Client: What is the target?

Consultant: It is a STAS/SEC14 domain-containing protein from an unclassified Winogradskyella, possibly just one domain of it. The site combines a strand near the N-terminus, the loop after it and one face of a helix. All structures and binding effects here are computed, not measured.

Client: The binder is a nanobody, and both chains are numbered sequentially.

The target sequence is: MTDSLHLYFCDITIFKNYFIVVMKEGTDITVGHSDVLFDISKTYFGGKQFVYISNRINSYSVNPNVYKKINEIENLAGFAVVSYGFKTSGNVKIEQLYFDKPIEVFDNINDAKEWAKSVVKNLT

The starting nanobody is: QVQLQESGGGLVQPGGSLRLSCAASGTTTSLLFLGWYRQAPGKERELVASIFRYDRTNYAESVEGRFTISRDNVKNTLYLQMNSLKPEDTAMYYCRDYTTNSWGQGTQVTVSS

Modelled complex:
């Protein structure tokens, strides 16, 4: 773990090749929030390949334009969703409409972390 | 909750320099995640520079090499040193704390011959 950030809309844990984002309960995520996430990714990874792990502990909504903005991050190597409960896979297929990068769904954070390391390793 | 107050704006000629300050008050925690934004008339508010834990910094391309963000944790003050100012830098400048999403009221910078 390189750093831990506590922001007004999310908590972020940063590792060497990925970061884990936990959005706060009830948040409406817009392009303004994704601009902050882009700033953080540039600050901590620069141009190095990294994976975005969405740890969906809380309920929140995302404006679809956010996924388009995140997809524009050149060094984003993949997007992992960690979803809990019985509705794991259905919602991610909608997100896939906006990404041309690898996207996967997991039911636990450890599998997502291992996938993230594998994705970055395969690109270098 | 954090209260932020900017100062140091003013009128300056092209090529000149200004140093903006943002004084923080009402906080019981360190100010770890801070930024400067600006808004020109008719434009959207944009990120100018940010500073994170261990003084990790990021700059908008339009200001890189000319502006320097820094802070003094003893004085609870965020700074923006602005050198080689251009008319395009004319804007209201705001400081922001990302932890609380607190904003200052702004300080005007005008670059005019």
């Amino acid at each position: 773990m390189t750093d831990s950030l506590h922001l007004y809309f999310c908590d972020i844990t940063i590792f060497k090749n990925y970061f884990i984002v936990v959005m706060k309960e009830g948040t409406d995520i817009t392009v303004g929030h994704s601009d902050v996430l882009f700033d953080i990714s540039k600050t901590y990874f620069g141009g190095k390949q990294f994976v975005y792990i969405s740890n969906r502990i809380n309920s929140y909504s995302v404006n679809p334009n956010v996924y388009k903005k995140i997809n524009e991050i050149e060094n984003l190597a993949g997007f992992a969703v960690v979803s809990y409960g019985f509705k794991t896979s259905g919602n991610v297929k909608i997100e896939q409409l906006y990404f041309d990068k690898p996207i996967e769904v997991f039911d636990n954070i450890n599998d997502a972390k291992e996938w993230a390391k594998s994705v970055v390793k395969n690109l270098t | 909750q954090v209260q932020l107050q900017e100062s140091g704006g003013g009128l300056v000629q092209p090529g000149g320099s200004l140093r903006l300050s943002c004084a923080a008050s009402g906080t019981t925690t360190s100010l770890l995640f801070l930024g400067w934004y600006r808004q020109a008339p008719g434009k959207e508010r944009e990120l100018v520079a940010s500073i994170f834990r261990y003084d990790r910094t990021n700059y908008a391309e339009s200001v890189e090499g000319r502006f320097t963000i820094s802070r003094d944790n003893v004085k609870n003050t965020l700074y923006l040193q602005m050198n080689s100012l251009k008319p395009e830098d004319t804007a209201m400048y705001y400081c922001r704390d990302y932890t609380t999403n607190s904003w200052g009221q702004g300080t005007q910078v005008t670059v005019s011959s």

Each round changes the best nanobody so far, the parent. What does Thr29Ser do?

Consultant: Thr29, in CDR1, has no lasting contact with the target. The ranking is essentially unchanged, so the parent stays. Ser29 makes no contact either, and the missing methyl group seems to matter little.

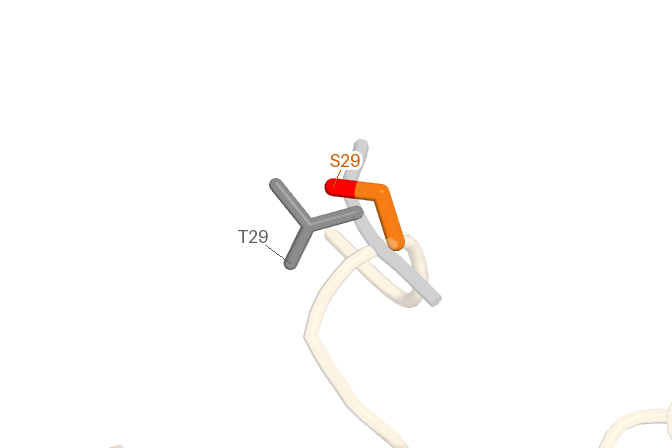
Thr29Ser has no target residue near enough to draw; close-ups show old side chains in gray, new ones in orange and target residues in blue. Dashes in these pictures mark polar contacts in a single prediction; the text counts only contacts that most of the models share.

Client: What about Tyr98His?

Consultant: Tyr98, in CDR3, lies against target Val36 and forms a backbone-to-backbone hydrogen bond with target Tyr8. The variant ranks far lower and is dropped. It has no reliable placement on the target, but a smaller, more polar ring plausibly covers the hydrophobic valine less well.

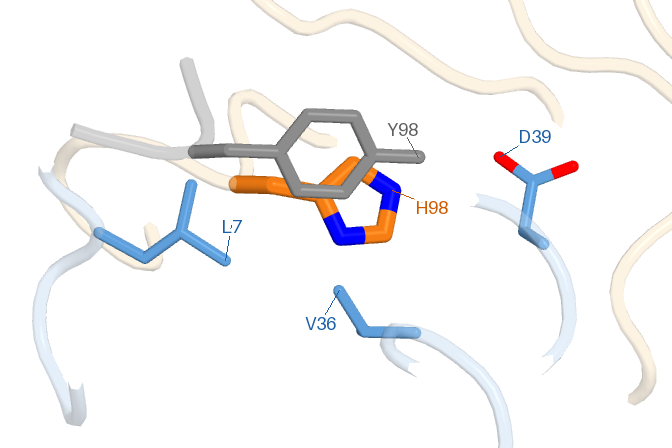
Tyr98His is shown with target Leu7, Val36 and Asp39.

Client: And Ser50Thr/Asn101Gly?

Consultant: Ser50, in CDR2, hydrogen-bonds to target Asp39, while Asn101, in CDR3, rests on target Tyr8. The pair is computed to be unfavorable, so the parent stands. Thr50 keeps the bond and adds close contact with Asp39, but Gly101 only grazes Tyr8. Losing that side chain may be the cost, though the two effects cannot be separated.

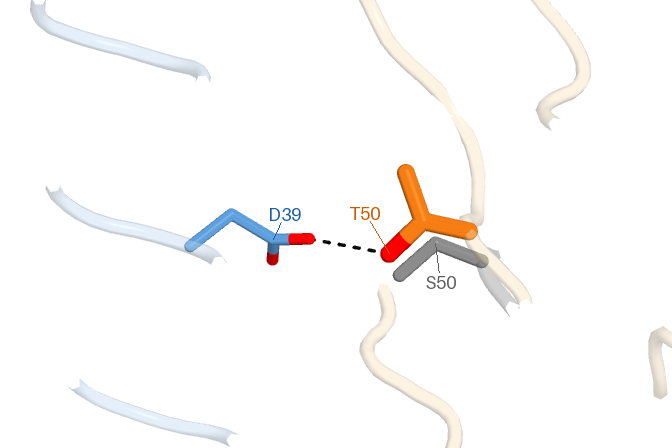
Ser50Thr is shown with target Asp39.

Client: How does Phe33Gly/Thr99Arg fare?

Consultant: Phe33, in CDR1, touches target Leu5 and Leu7. Thr99, in CDR3, hydrogen-bonds to the backbone of target His6 and pairs backbones with target Tyr8. This design ranks higher and becomes the parent. Gly33 has no persistent contact, and Arg99 keeps only the Tyr8 bond, so the contacts do not explain the gain.

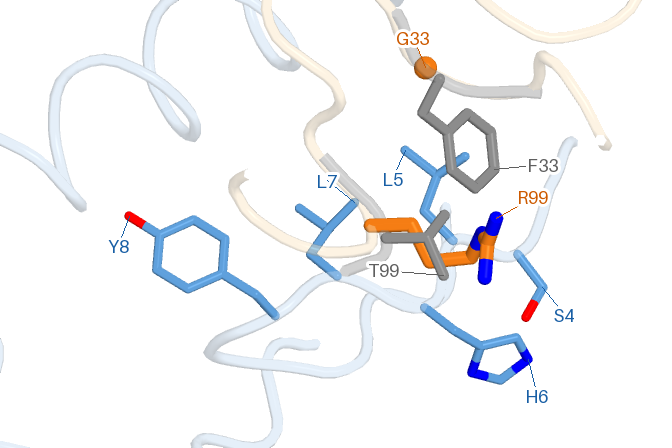
Thr99Arg and Phe33Gly are shown with target residues Ser4 through Tyr8.

Client: What happens with Leu31Asp/Leu32Ser/Phe52Tyr?

Consultant: Neither CDR1 leucine steadily touches the target. Phe52, in CDR2, sits among target Leu5, Asp39, Ile40, Thr43 and Tyr44. The combination is computed to be favorable and is carried forward.

Asp31 now lies against target His6 and pairs with its backbone, while Ser32 brushes the strand. Tyr52 keeps most of the ring's contacts and hydrogen-bonds to target Asp39, a bond that the parent's Tyr98 made and now gives up. The binder's Arg53 also reaches target Leu5, and its Tyr54 reaches target Asp3. Better strand pairing and a hydroxyl suited to the carboxylate could both help, but no single replacement can take the credit.

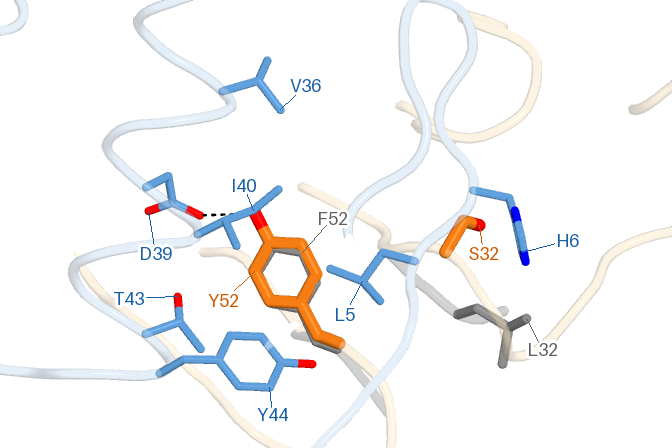
Phe52Tyr and Leu32Ser are shown with target Leu5, His6, Val36, Asp39, Ile40, Thr43 and Tyr44.

Client: What does Tyr98Asp do?

Consultant: Tyr98 still meets target Val36 and the backbone of target Tyr8. With aspartate, the design ranks much lower and is set aside. Asp98 retains both contacts, but the binder's Arg53 loses target Leu5 and its Tyr54 loses target Asp3. A carboxylate probably suits neither the hydrophobic Val36 nor the target's nearby Asp39.

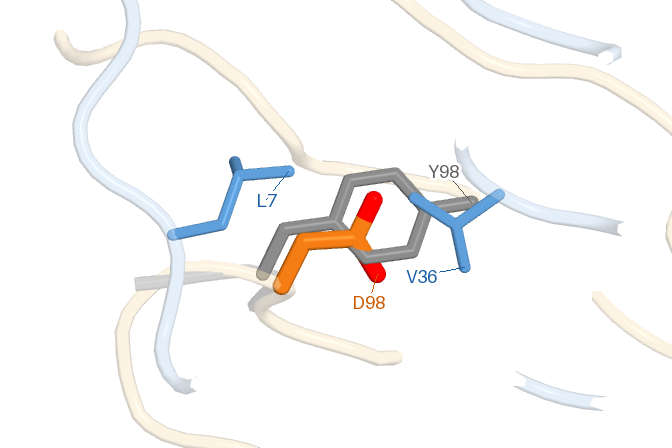
Tyr98Asp is shown with target Leu7 and Val36.

Client: And Arg53Ile/Tyr54Leu, in CDR2?

Consultant: Arg53 forms a salt bridge with target Asp3, hydrogen-bonds to the backbone of target Ser4 and touches target Leu5. Tyr54 leans on Asp3 too. The change is computed to be strongly unfavorable and is not kept. No dependable binding arrangement emerges. Aliphatic side chains offer neither charge nor hydrogen bonds, which likely leaves this polar end of the strand without a partner.

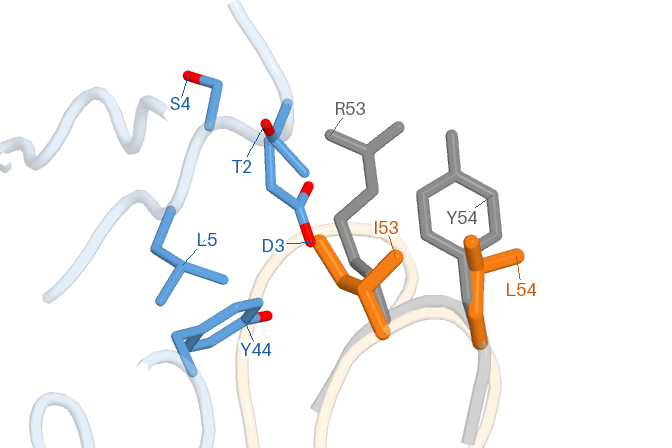
Arg53Ile and Tyr54Leu are shown with target Thr2, Asp3, Ser4, Leu5 and Tyr44.

Client: How about Ser32Met/Tyr98Gln/Thr100Glu?

Consultant: Ser32 skims target Leu5, His6 and Leu7, and Thr100, in CDR3, skims target Tyr8. Tyr98 covers target Val36 and bonds to the Tyr8 backbone. The parent stays, because this variant ranks far lower. Its position on the target is uncertain. Another polar replacement for Tyr98 is a reasonable suspect, although the other two may contribute.

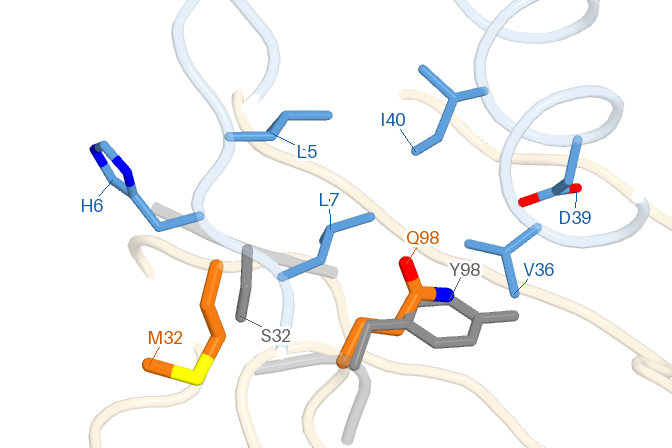
Tyr98Gln and Ser32Met are shown with target Leu5, His6, Leu7, Val36, Asp39 and Ile40.

Client: What comes of Tyr52Arg/Thr100Phe?

Consultant: Tyr52 nestles among target Leu5, Ile40, Thr43 and Tyr44 while bonding to target Asp39. Thr100 has only its slight contact with target Tyr8. The pair ranks much lower and is discarded, with no trustworthy model of the complex. Arginine might complement Asp39, but it probably fills this largely hydrophobic patch less well than a ring. The bulk of Phe100 could also interfere.

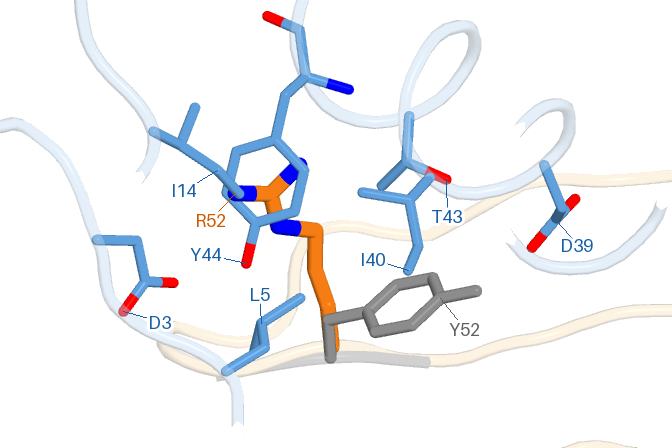
Tyr52Arg, with the variant laid onto the parent's pose, is shown with target Asp3, Leu5, Ile14, Asp39, Ile40, Thr43 and Tyr44.

Client: And Tyr52Glu/Asn58Tyr/Tyr59Leu?

Consultant: All three are in CDR2. Tyr52 and Asn58 both hydrogen-bond to target Asp39, and Asn58 also touches target Lys42 and Thr43. Tyr59 has no regular contact. The set is computed to be very unfavorable, leaving the parent in place. The variant cannot be placed with confidence. Glu52 would trade the ring for a negative charge beside Asp39, just as the asparagine's bond is removed.

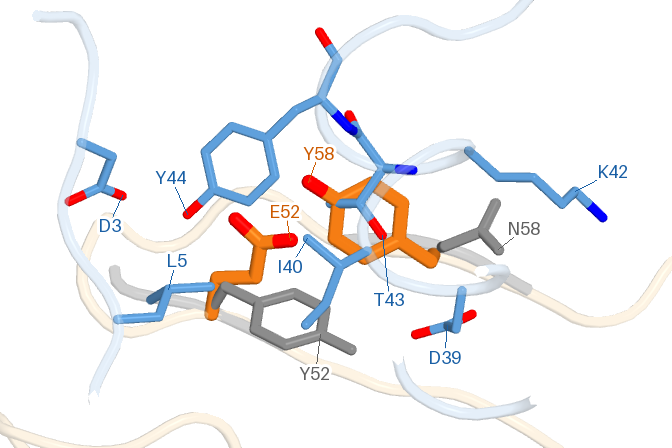
Tyr52Glu and Asn58Tyr, laid onto the parent's pose, are shown with target Asp3, Leu5, Asp39, Ile40, Lys42, Thr43 and Tyr44.

Client: What about Tyr52Phe/Asn58Asp?

Consultant: These are the same two residues that bond to target Asp39. The design ranks far below the parent and is dropped, again without a settled binding mode. Phenylalanine occupied position 52 in the starting interface, so suspicion leans toward Asp58, which would face the target's carboxylate with one of its own. The lost hydroxyl may matter as well.

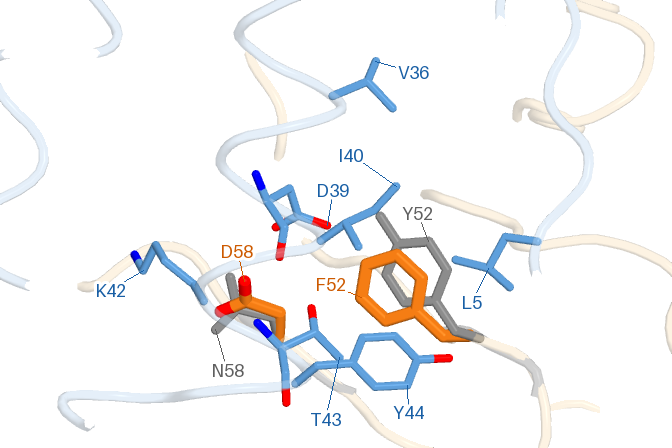
Tyr52Phe and Asn58Asp, laid onto the parent's pose, are shown with target Leu5, Val36, Asp39, Ile40, Lys42, Thr43 and Tyr44.

Client: How does Tyr52Phe/Asn58Leu/Asn101Asp do?

Consultant: It alters both of those partners of target Asp39, plus the asparagine resting on target Tyr8. The result is computed to be strongly unfavorable and is not adopted. The modelled placement is unreliable. Leu58 is uncharged, so repulsion at that position cannot be the cause here. Depriving Asp39 of hydrogen-bond donors would fit both rounds, though Asp101 clouds the comparison.

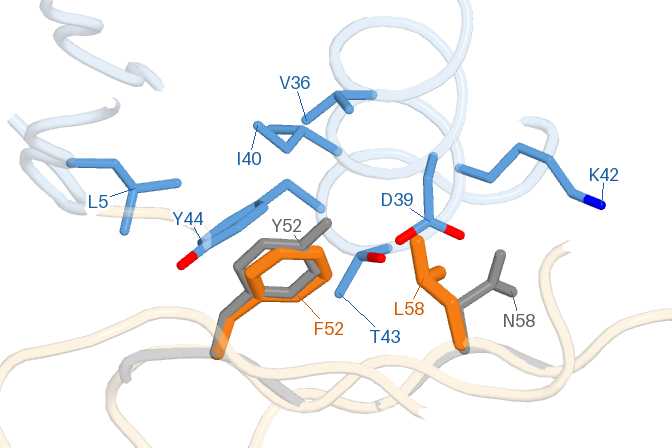
Tyr52Phe and Asn58Leu, laid onto the parent's pose, are shown with target Leu5, Val36, Asp39, Ile40, Lys42, Thr43 and Tyr44.

Client: And Tyr52Phe/Arg53Lys/Asn58Leu?

Consultant: Tyr52 and Asn58 bond to target Asp39, while Arg53 engages target Asp3, Ser4 and Leu5. This variant ranks far lower too, and the parent remains. No convincing complex is predicted. Lysine preserves the charge, though not arginine's branched hydrogen-bonding group. The missing donors to Asp39 are the feature shared with the previous round, so lysine itself cannot be judged.

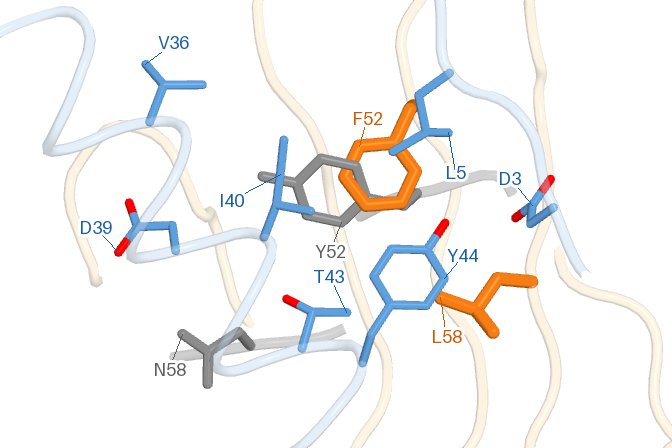
Tyr52Phe and Asn58Leu are shown with target Asp3, Leu5, Val36, Asp39, Ile40, Thr43 and Tyr44.

Client: What does Thr28Ile do?

Consultant: Thr28, in CDR1, makes no sustained contact with the target. The replacement is computed to be favorable, giving a new parent. Ile28 makes no such contact either. Elsewhere, the binder's Tyr52 settles against target Asp39 and its Arg99 against target His6, while its Arg53 leaves target Leu5 and its Asn58 leaves target Lys42. An indirect effect on loop shape is possible, but the contacts give no clear reason.

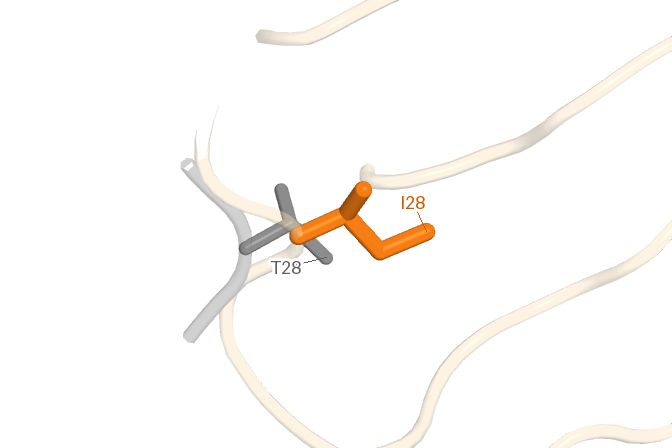
Thr28Ile is shown with no target residue near enough to draw.

Client: And Thr29Ser on this parent?

Consultant: Thr29 still has no steady partner on the target. The effect is computed to be about neutral, and threonine is retained. Ser29 gains no contact, which suggests either small hydroxyl side chain will do.

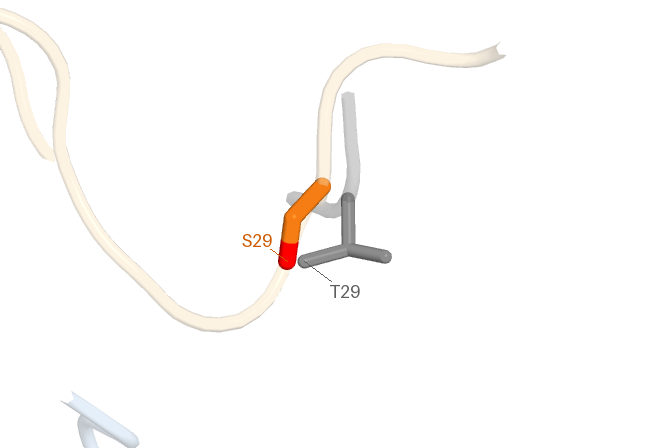
Thr29Ser is shown with no target residue near enough to draw.

Client: What about Tyr98Val?

Consultant: Tyr98 continues to cover target Val36 and pair with the backbone of target Tyr8. Valine ranks lower, so tyrosine stays. Val98 keeps the backbone bond and touches target Leu7, Tyr8 and Val36, but the binder's Tyr54 loses target Asp3 and its Arg99 loses target His6. The penalty is milder than with histidine or aspartate on earlier parents, suggesting that hydrophobic character helps and the larger tyrosine ring fits best.

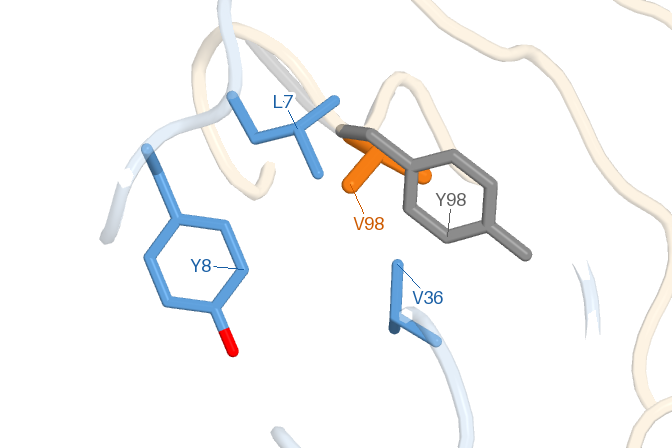
Tyr98Val is shown with target Leu7, Tyr8 and Val36.

Client: Which design is best overall?

Consultant: It is the one carrying Thr28Ile/Leu31Asp/Leu32Ser/Phe33Gly/Phe52Tyr/Thr99Arg. It ranks far higher than the start and has a confidently predicted interface, though whether it really binds is unknown.

Its sequence is: QVQLQESGGGLVQPGGSLRLSCAASGTITSDSGLGWYRQAPGKERELVASIYRYDRTNYAESVEGRFTISRDNVKNTLYLQMNSLKPEDTAMYYCRDYRTNSWGQGTQVTVSS

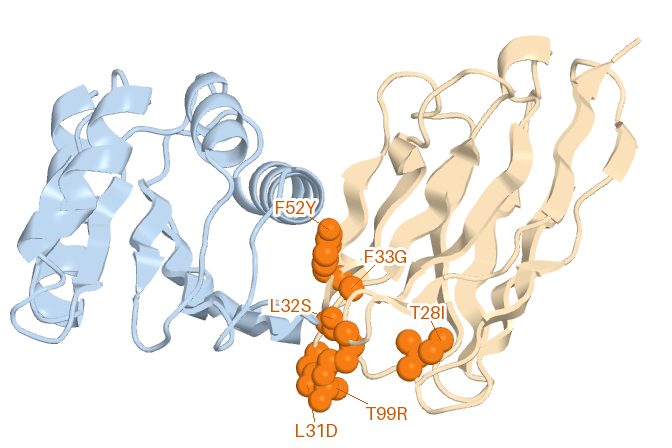
The whole final complex is shown with the target in pale blue, the binder in pale orange and side chains that differ from the start as orange spheres.

Client: So what does this target want from a binder?

Consultant: The predictions favor hydrogen bonds along its strand and the adjoining loop. The binder's Asp31 and Ser32 bond to the backbone of target His6, and its Tyr98 and Arg99 to that of target Tyr8, with Arg96 and Asn101 also engaging Tyr8. Target Asp3 appears to suit a positive, hydrogen-bonding partner such as the binder's Arg53.

On the helix, they favor surrounding target Asp39 with neutral donors, here the binder's Ser50, Tyr52 and Asn58. They also favor an aromatic ring at binder position 52, against target Leu5, Ile40, Thr43 and Tyr44, and tyrosine at binder position 98, over target Val36.

They disfavor smaller or charged residues at 98, the case best supported by single replacements. Combined replacements also argue against putting a charge at 52, stripping donors from target Asp39, or making binder positions 53 and 54 aliphatic.